# Shaping an antibody against the RoqA carrier domain

The target was the carrier domain of RoqA, a nonribosomal peptide synthase from Penicillium rubens.

Target sequence: KPTTEQERFVRASFATALSLNEEAIGMDDSFFALGGDSITAMRVLTLCRRRNMAISMQEFLSKNTVTLFCKHVILIQ

The binder began as this antibody Fv: VH: EVQLLESGGGLVQPGGSLRLSCAASGFTLSKYDMAWVRQAPGKGLEWVSLLTVFNNRGYYADSVKGRFTISRDNSKNTLFLQMNRLRVEDTAVYFCVRILDVASLVFDLWGRGTLVTVSS VL: DIQMTQSPSTLSASVGDRVTMTCRASQTIYDFLAWYQQKPGKAPKLLIYQASILQSGIPSRFSGSGSGTEFTLTISSLQPDDVATYYCQQVNDGFTFGLGTKVEIK

Predicted complex (target, then binder):
Amino acid sequence: KPTTEQERFVRASFATALSLNEEAIGMDDSFFALGGDSITAMRVLTLCRRRNMAISMQEFLSKNTVTLFCKHVILIQ
Amino acid sequence: EVQLLESGGGLVQPGGSLRLSCAASGFTLSKYDMAWVRQAPGKGLEWVSLLTVFNNRGYYADSVKGRFTISRDNSKNTLFLQMNRLRVEDTAVYFCVRILDVASLVFDLWGRGTLVTVSS
Amino acid sequence: DIQMTQSPSTLSASVGDRVTMTCRASQTIYDFLAWYQQKPGKAPKLLIYQASILQSGIPSRFSGSGSGTEFTLTISSLQPDDVATYYCQQVNDGFTFGLGTKVEIK
Repeated sequence: KPTTEQERFVRASFATALSLNEEAIGMDDSFFALGGDSITAMRVLTLCRRRNMAISMQEFLSKNTVTLFCKHVILIQ
Repeated sequence: EVQLLESGGGLVQPGGSLRLSCAASGFTLSKYDMAWVRQAPGKGLEWVSLLTVFNNRGYYADSVKGRFTISRDNSKNTLFLQMNRLRVEDTAVYFCVRILDVASLVFDLWGRGTLVTVSS
Repeated sequence: DIQMTQSPSTLSASVGDRVTMTCRASQTIYDFLAWYQQKPGKAPKLLIYQASILQSGIPSRFSGSGSGTEFTLTISSLQPDDVATYYCQQVNDGFTFGLGTKVEIK
């Protein structure tokens, strides 16, 4: 149920990194509970940097849902 | 003192098996991603395997997939690399490595290495 | 697969010289690049991570720069203790090392 372009992109990035369908990713599901790890997390961060969205891995470890990611991401130009 | 100590290397024939051990001291191994990196004599460095702290997932280089298994025993603070169906190309010094942190994925602490020689 | 190309293969310089070596990635790796020093018979030692961040305990004469596909390791004043082979490593997608630059004293 993403409502913004950022939320749609981050959800898609989770899906890509985890090799899951986007529909399997709830907005409040923990990335790591979905089977993520440090390697797949780095993939998410890299995909998001292509869209100028940055979050540290340390923050991602605690802000690890699509909703929380989008609340804490920094837009860089 | 923080350190990693590898053991279990030796001479083995092609098709054989070895299990490498890496004892960690001065830190809790299960709090870090851990890796194995090898270096063939006179050659550069090649990443072999990584075990993530999240979900205990093993990752492998294509050259060793299906033959090598990374694991750990938290009660012994020890990392393992089970190497099966060894090939001459697997001859190398094998280093146990700790990953600095999840965000950087860089290899900050290295053991002394253990030599594996695969030769008939 | 991301290929890492280091140049030069061998670098000879005098004590006190400023030396530079380069590492090139086949596609962007942003700043996900580390540098290691390895002396003969020893394990590699981390020098630089995230392209430019100096690891704790590493002398300030070492510095790293670059992003994207081109990266440089610089030793501002070469010392005898710096004789070693230097490897770059990308950690953007997999863990690929370059083939190394061997640094020698003239």

The site combined a loop from Gly35 to Asp37 with a helical surface that included Ser38, Ile39, Met42, Arg49 and Leu61. Target residues appear without a prefix, while H: and L: mark the antibody's heavy and light chains, each numbered sequentially. All structures and effects on binding described here came from computational prediction, not from laboratory measurement. Each variant was compared with the baseline, the best design up to that point.

## The heavy chain around Asp37 and Ser38

The first variant combined H:tyrosine 59 to phenylalanine with H:leucine 105 to phenylalanine, and the calculation strongly disfavored it. H:Tyr59 had hydrogen bonded to Asp37 and rested against both Asp37 and Ile39, while H:Leu105 lay on Met42. The edits removed a hydroxyl and added bulk, but no reliable binding pose emerged to show which mattered.

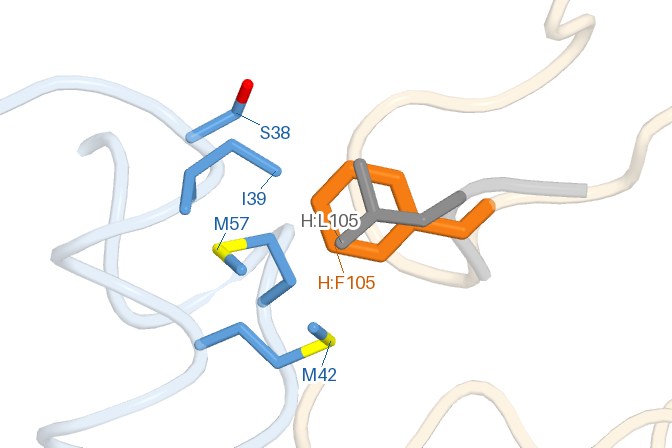
H:leucine 105 to phenylalanine, with the old side chain gray, the new one orange, and target residues Ser38, Ile39, Met42 and Met57 blue. The close-ups each come from a single predicted structure, whose polar contacts are dashed; a bond that most other predictions lack is treated as absent in the text.

Pairing H:phenylalanine 54 to glycine with H:tyrosine 59 to arginine was also heavily disfavored. Glycine removed a ring that had covered the target's Phe32, Asp37 and Leu61. Arginine could in principle pair with Asp37, but the antibody's placement was too uncertain to read.

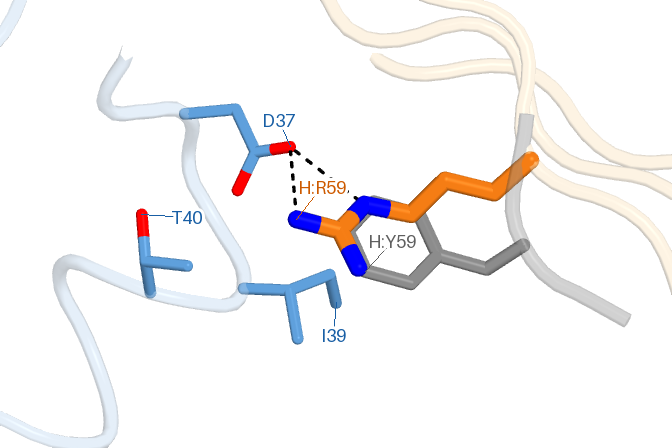
H:tyrosine 59 to arginine, beside Asp37, Ile39 and Thr40.

Next came H:aspartate 33 to tyrosine with H:tyrosine 59 to asparagine, disfavored by a wide margin. A bulky ring replaced Ser38's small hydrogen bonding partner, and a short amide replaced the ring on Asp37 and Ile39. Again the complex could not be modelled with confidence, and the starting design remained the baseline.

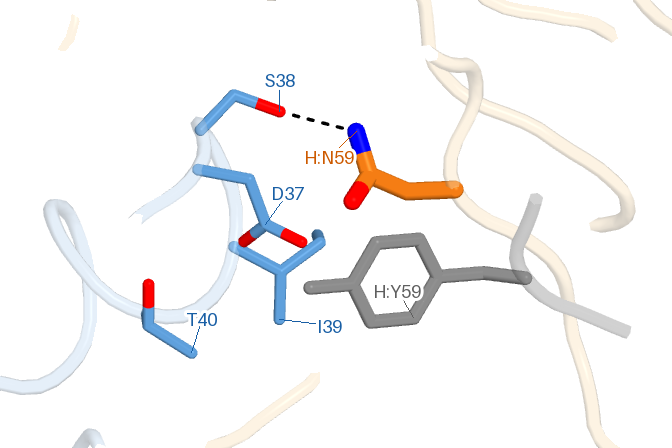
H:tyrosine 59 to asparagine, with Asp37, Ser38, Ile39 and Thr40.

## The helix from Ile39 to Thr46

The calculation was indifferent to L:phenylalanine 32 to asparagine combined with L:asparagine 92 to valine, and neither was kept. L:Phe32 had leaned on Met42 and L:Asn92 had hydrogen bonded to Thr46. Their replacements only grazed this patch, suggesting that neither contact was essential.

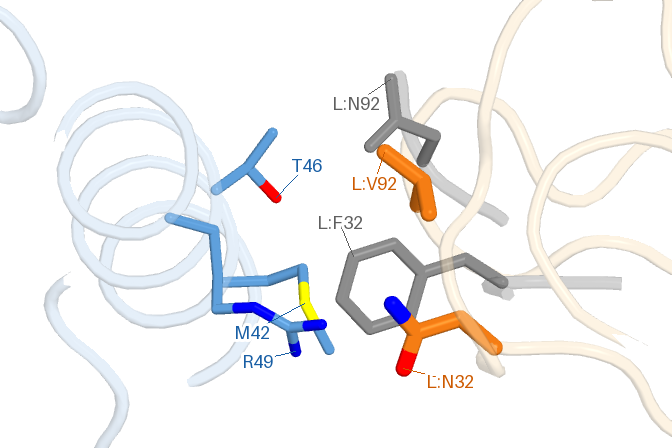
L:asparagine 92 to valine and L:phenylalanine 32 to asparagine, near Met42, Thr46 and Arg49.

H:leucine 50 to isoleucine, together with L:glycine 94 to leucine, was favored by the calculation and became the baseline. H:Ile50 preserved its predecessor's contact with Ile39, and L:Leu94 reached the same residue where glycine had made no lasting contact. Fuller burial of the greasy Ile39 may have outweighed the loss of H:Val102's contact with Ser38 and H:Ala103's with Met57, although neither edit was tested alone.

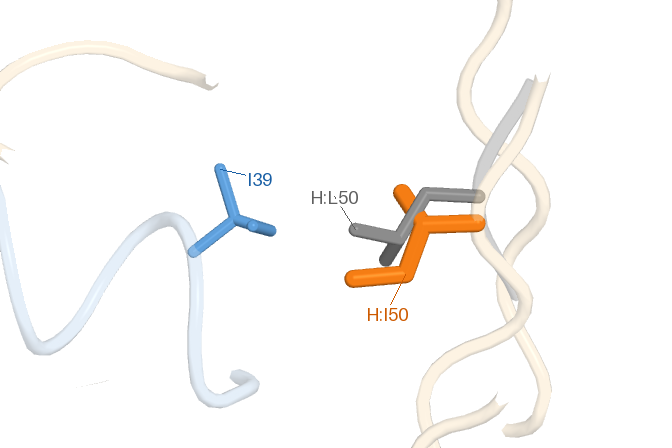
H:leucine 50 to isoleucine, next to Ile39.

## The Asp37 loop and the Arg49 edge

Changing H:phenylalanine 54 to methionine made little difference to the calculation, so the baseline stood. Methionine still touched the target's Phe32 and Asp37 but missed Leu61. Other contacts were traded, perhaps evenly: H:Ala103 reached Gln58, for example, while H:Asn55 lost its hydrogen bond to the backbone of Phe32.

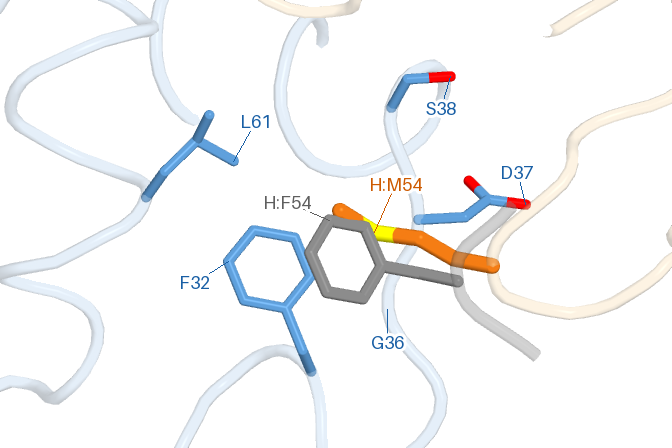
H:phenylalanine 54 to methionine, among Phe32, Asp37 and Leu61.

A variant with H:leucine 105 to methionine and L:tyrosine 30 to glutamate came out about level and was set aside. H:Met105 lay against Ser38 instead of Met42. L:Glu30 kept the tyrosine's contact with Arg49 and added a salt bridge, yet the pair brought no net predicted benefit.

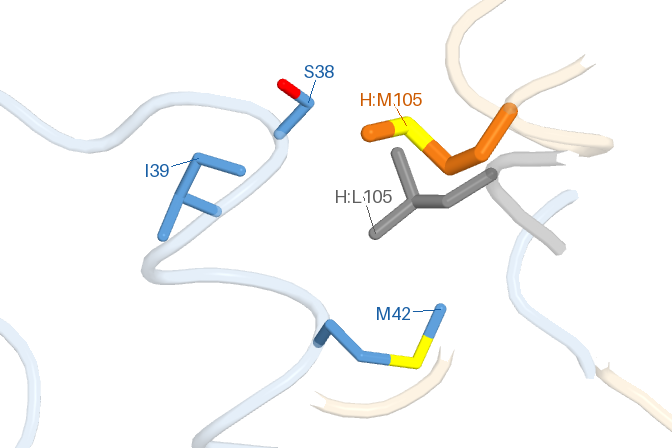
H:leucine 105 to methionine, with Ser38, Ile39 and Met42.

H:asparagine 55 to serine plus L:aspartate 31 to glutamate was favored, and both edits were carried forward. H:Asn55 had hydrogen bonded to the target backbone at Phe32 and Gly36, whereas the smaller serine bonded to Asp37. L:Glu31 retained the aspartate's salt bridge to Arg49 using a longer side chain. Another partner for Asp37 or an easier reach to Arg49 could explain the gain.

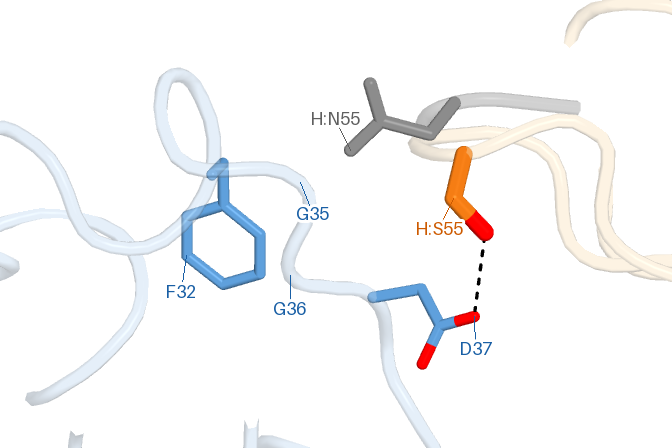
H:asparagine 55 to serine, beside Phe32, Gly35, Gly36 and Asp37.

The single edit L:glutamate 31 to leucine was disfavored by the calculation. The salt bridge to Arg49 vanished, and leucine found no stable partner. L:Phe32 and L:Leu94 also lost their hold on the helix, although L:Asn92 gained hydrogen bonds there. The charge pair probably helped seat the light chain.

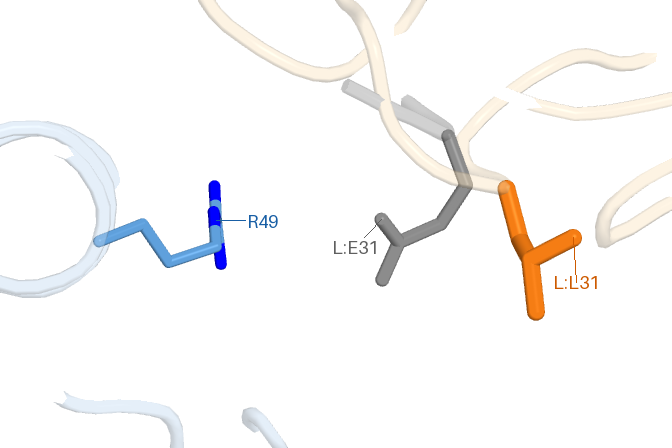
L:glutamate 31 to leucine, opposite Arg49.

## Ser38 and its hydrophobic neighbors

H:leucine 105 to asparagine with L:phenylalanine 32 to isoleucine was neither favored nor disfavored, leaving the baseline unchanged. H:Asn105 still met Met42, while L:Ile32 gave up Met42 and Thr46 and merely brushed Arg49. The L:Glu31 salt bridge disappeared too, but new contacts, including L:Asn92 with Arg49 and L:Phe95 with Met42, may have compensated.

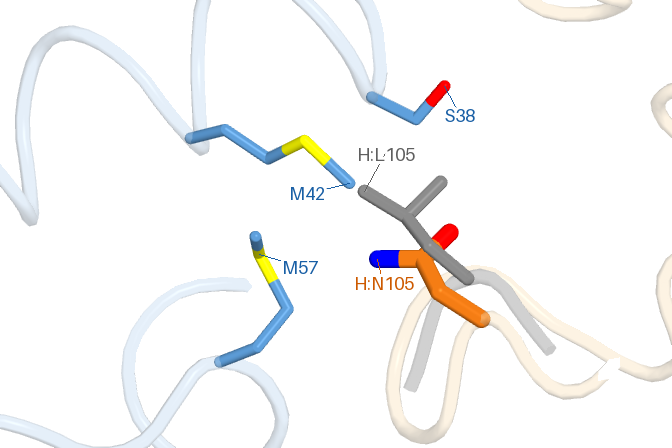
H:leucine 105 to asparagine, near Ser38, Met42 and Met57.

On its own, H:aspartate 33 to threonine was strongly disfavored. Aspartate had hydrogen bonded to Ser38, which threonine scarcely reached, and L:Phe32 shifted from Met42 and Thr46 to Arg49. A carboxylate is a good acceptor for a serine hydroxyl, and the shorter, neutral side chain apparently could not stand in.

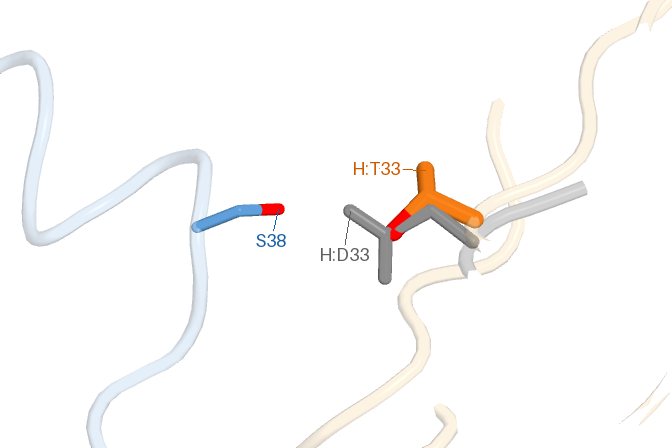
H:aspartate 33 to threonine, facing Ser38.

When H:leucine 105 to glutamine accompanied L:phenylalanine 95 to aspartate, the calculation disfavored the result. Glutamine left Met42 and only skimmed Ser38 and Ile39, while aspartate lost the ring's contact with Ile39. Since a polar residue had been tolerated in place of H:Leu105, trading a hydrophobic ring for a charge seemed the likelier cause, though this was not isolated.

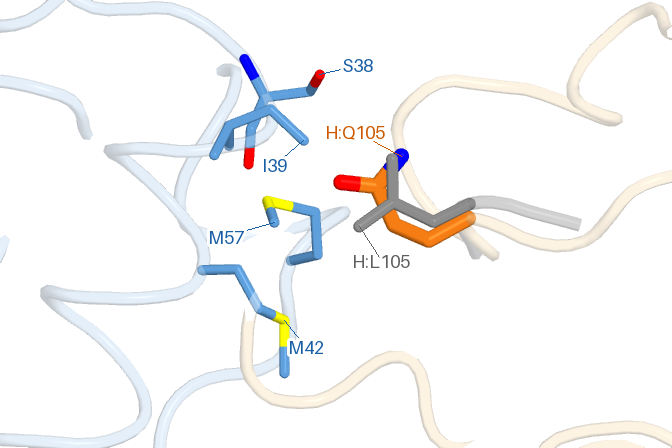
H:leucine 105 to glutamine, with Ser38, Ile39, Met42 and Met57.

## Between Asp37 and Ile39

H:tyrosine 59 to methionine, made alone, was sharply disfavored by the calculation. No dependable pose remained. Methionine is hydrophobic, but it offers neither the flat ring that had lain on Asp37 and Ile39 nor a hydrogen bond donor.

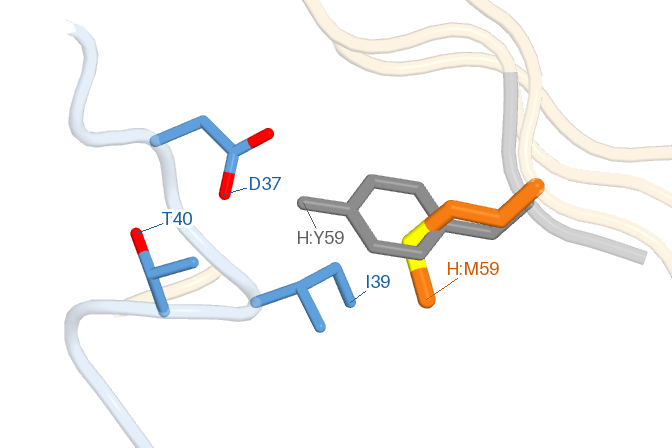
H:tyrosine 59 to methionine, overlaid on the baseline's pose with Asp37, Ile39 and Thr40.

H:tyrosine 59 to tryptophan roughly tied with the baseline, and tyrosine stayed. Tryptophan preserved the hydrogen bond to Asp37 and the existing packing, and extended to Thr40 and Arg43, while L:Asp93 gained a salt bridge to Arg43. The extra contacts brought no clear advantage. Taken together, the substitutions here suggested a need for an aromatic ring and a donor in the same side chain.

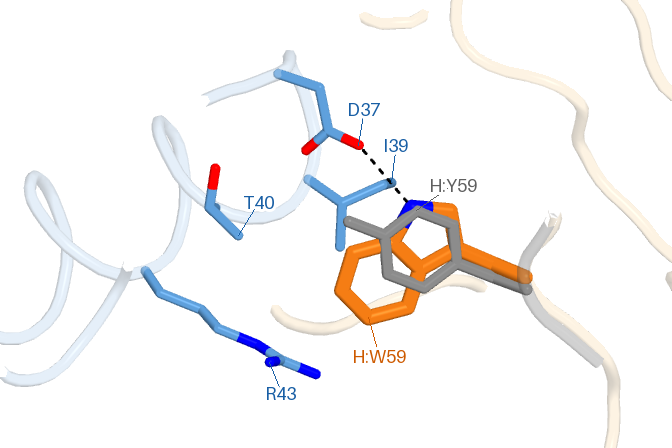
H:tyrosine 59 to tryptophan, alongside Asp37, Ile39, Thr40 and Arg43.

## The surface around Gln58 and Leu61

H:aspartate 101 to serine was favored by the calculation and entered the baseline. Aspartate had made no persistent contact, and serine only lightly touched Ser38, Met57 and Leu61. Its neighbor H:Val102, however, now nestled against Gln58 and formed a backbone-to-backbone hydrogen bond with it. Removing a charge near this partly hydrophobic surface may have let the antibody loop settle closer.

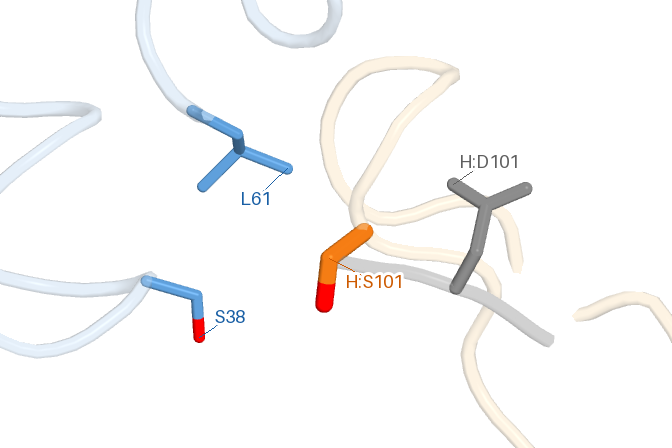
H:aspartate 101 to serine, near Ser38 and Leu61.

Combining H:phenylalanine 54 to methionine with L:phenylalanine 32 to asparagine was disfavored. H:Met54 lost Leu61, and L:Asn32 lost Met42 and Thr46. H:Arg57 also gave up its hydrogen bond to Gly35 and its salt bridge to Asp37, and H:Val102 lost its backbone bond to Gln58. Each edit had appeared in a neutral variant earlier, so their cost probably depended on each other or on the changed baseline.

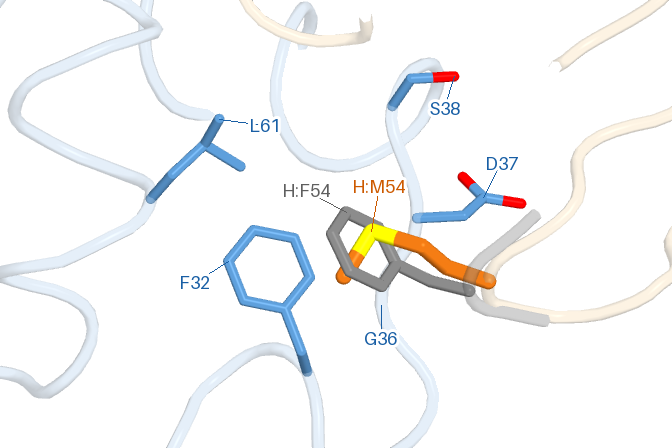
H:phenylalanine 54 to methionine, with Phe32, Gly36, Asp37, Ser38 and Leu61.

## The whole interface

The best design carried H:leucine 50 to isoleucine, H:asparagine 55 to serine, H:aspartate 101 to serine, L:aspartate 31 to glutamate and L:glycine 94 to leucine. The calculation strongly favored it over the start, and its interface was predicted with confidence.

Final sequence: VH: EVQLLESGGGLVQPGGSLRLSCAASGFTLSKYDMAWVRQAPGKGLEWVSILTVFSNRGYYADSVKGRFTISRDNSKNTLFLQMNRLRVEDTAVYFCVRILSVASLVFDLWGRGTLVTVSS VL: DIQMTQSPSTLSASVGDRVTMTCRASQTIYEFLAWYQQKPGKAPKLLIYQASILQSGIPSRFSGSGSGTEFTLTISSLQPDDVATYYCQQVNDLFTFGLGTKVEIK

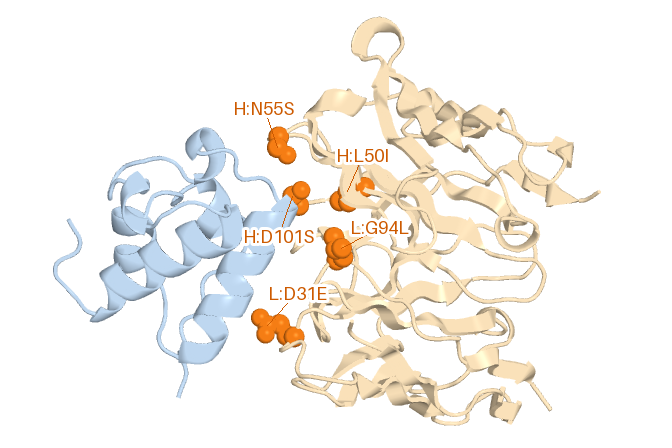
The final complex, with the target pale blue, the antibody pale orange and the edited side chains as orange spheres.

The predictions favored a polar core built around Asp37 and Ser38. Asp37 took hydrogen bonds from H:Thr52, H:Ser55 and an aromatic donor, H:Tyr59, plus a salt bridge from H:Arg57, while Ser38 paired with H:Asp33. Beside that core, they favored hydrophobic cover: H:Ile50, L:Leu94 and L:Phe95 around Ile39, and H:Phe54 across Phe32 and Leu61. At the edges, they preferred the acidic L:Glu31 facing Arg49 and the small, neutral H:Ser101 next to the backbone bond with Gln58.

The partners of Met42 and Thr46 were more forgiving, though not in every combination. The changes to avoid, by these predictions, were stripping the ring or donor from H:Tyr59, replacing H:Asp33, swapping L:Glu31 for a hydrophobic residue, removing the rings of H:Phe54 and L:Phe32 together, and probably putting a charge in place of L:Phe95 beside Ile39.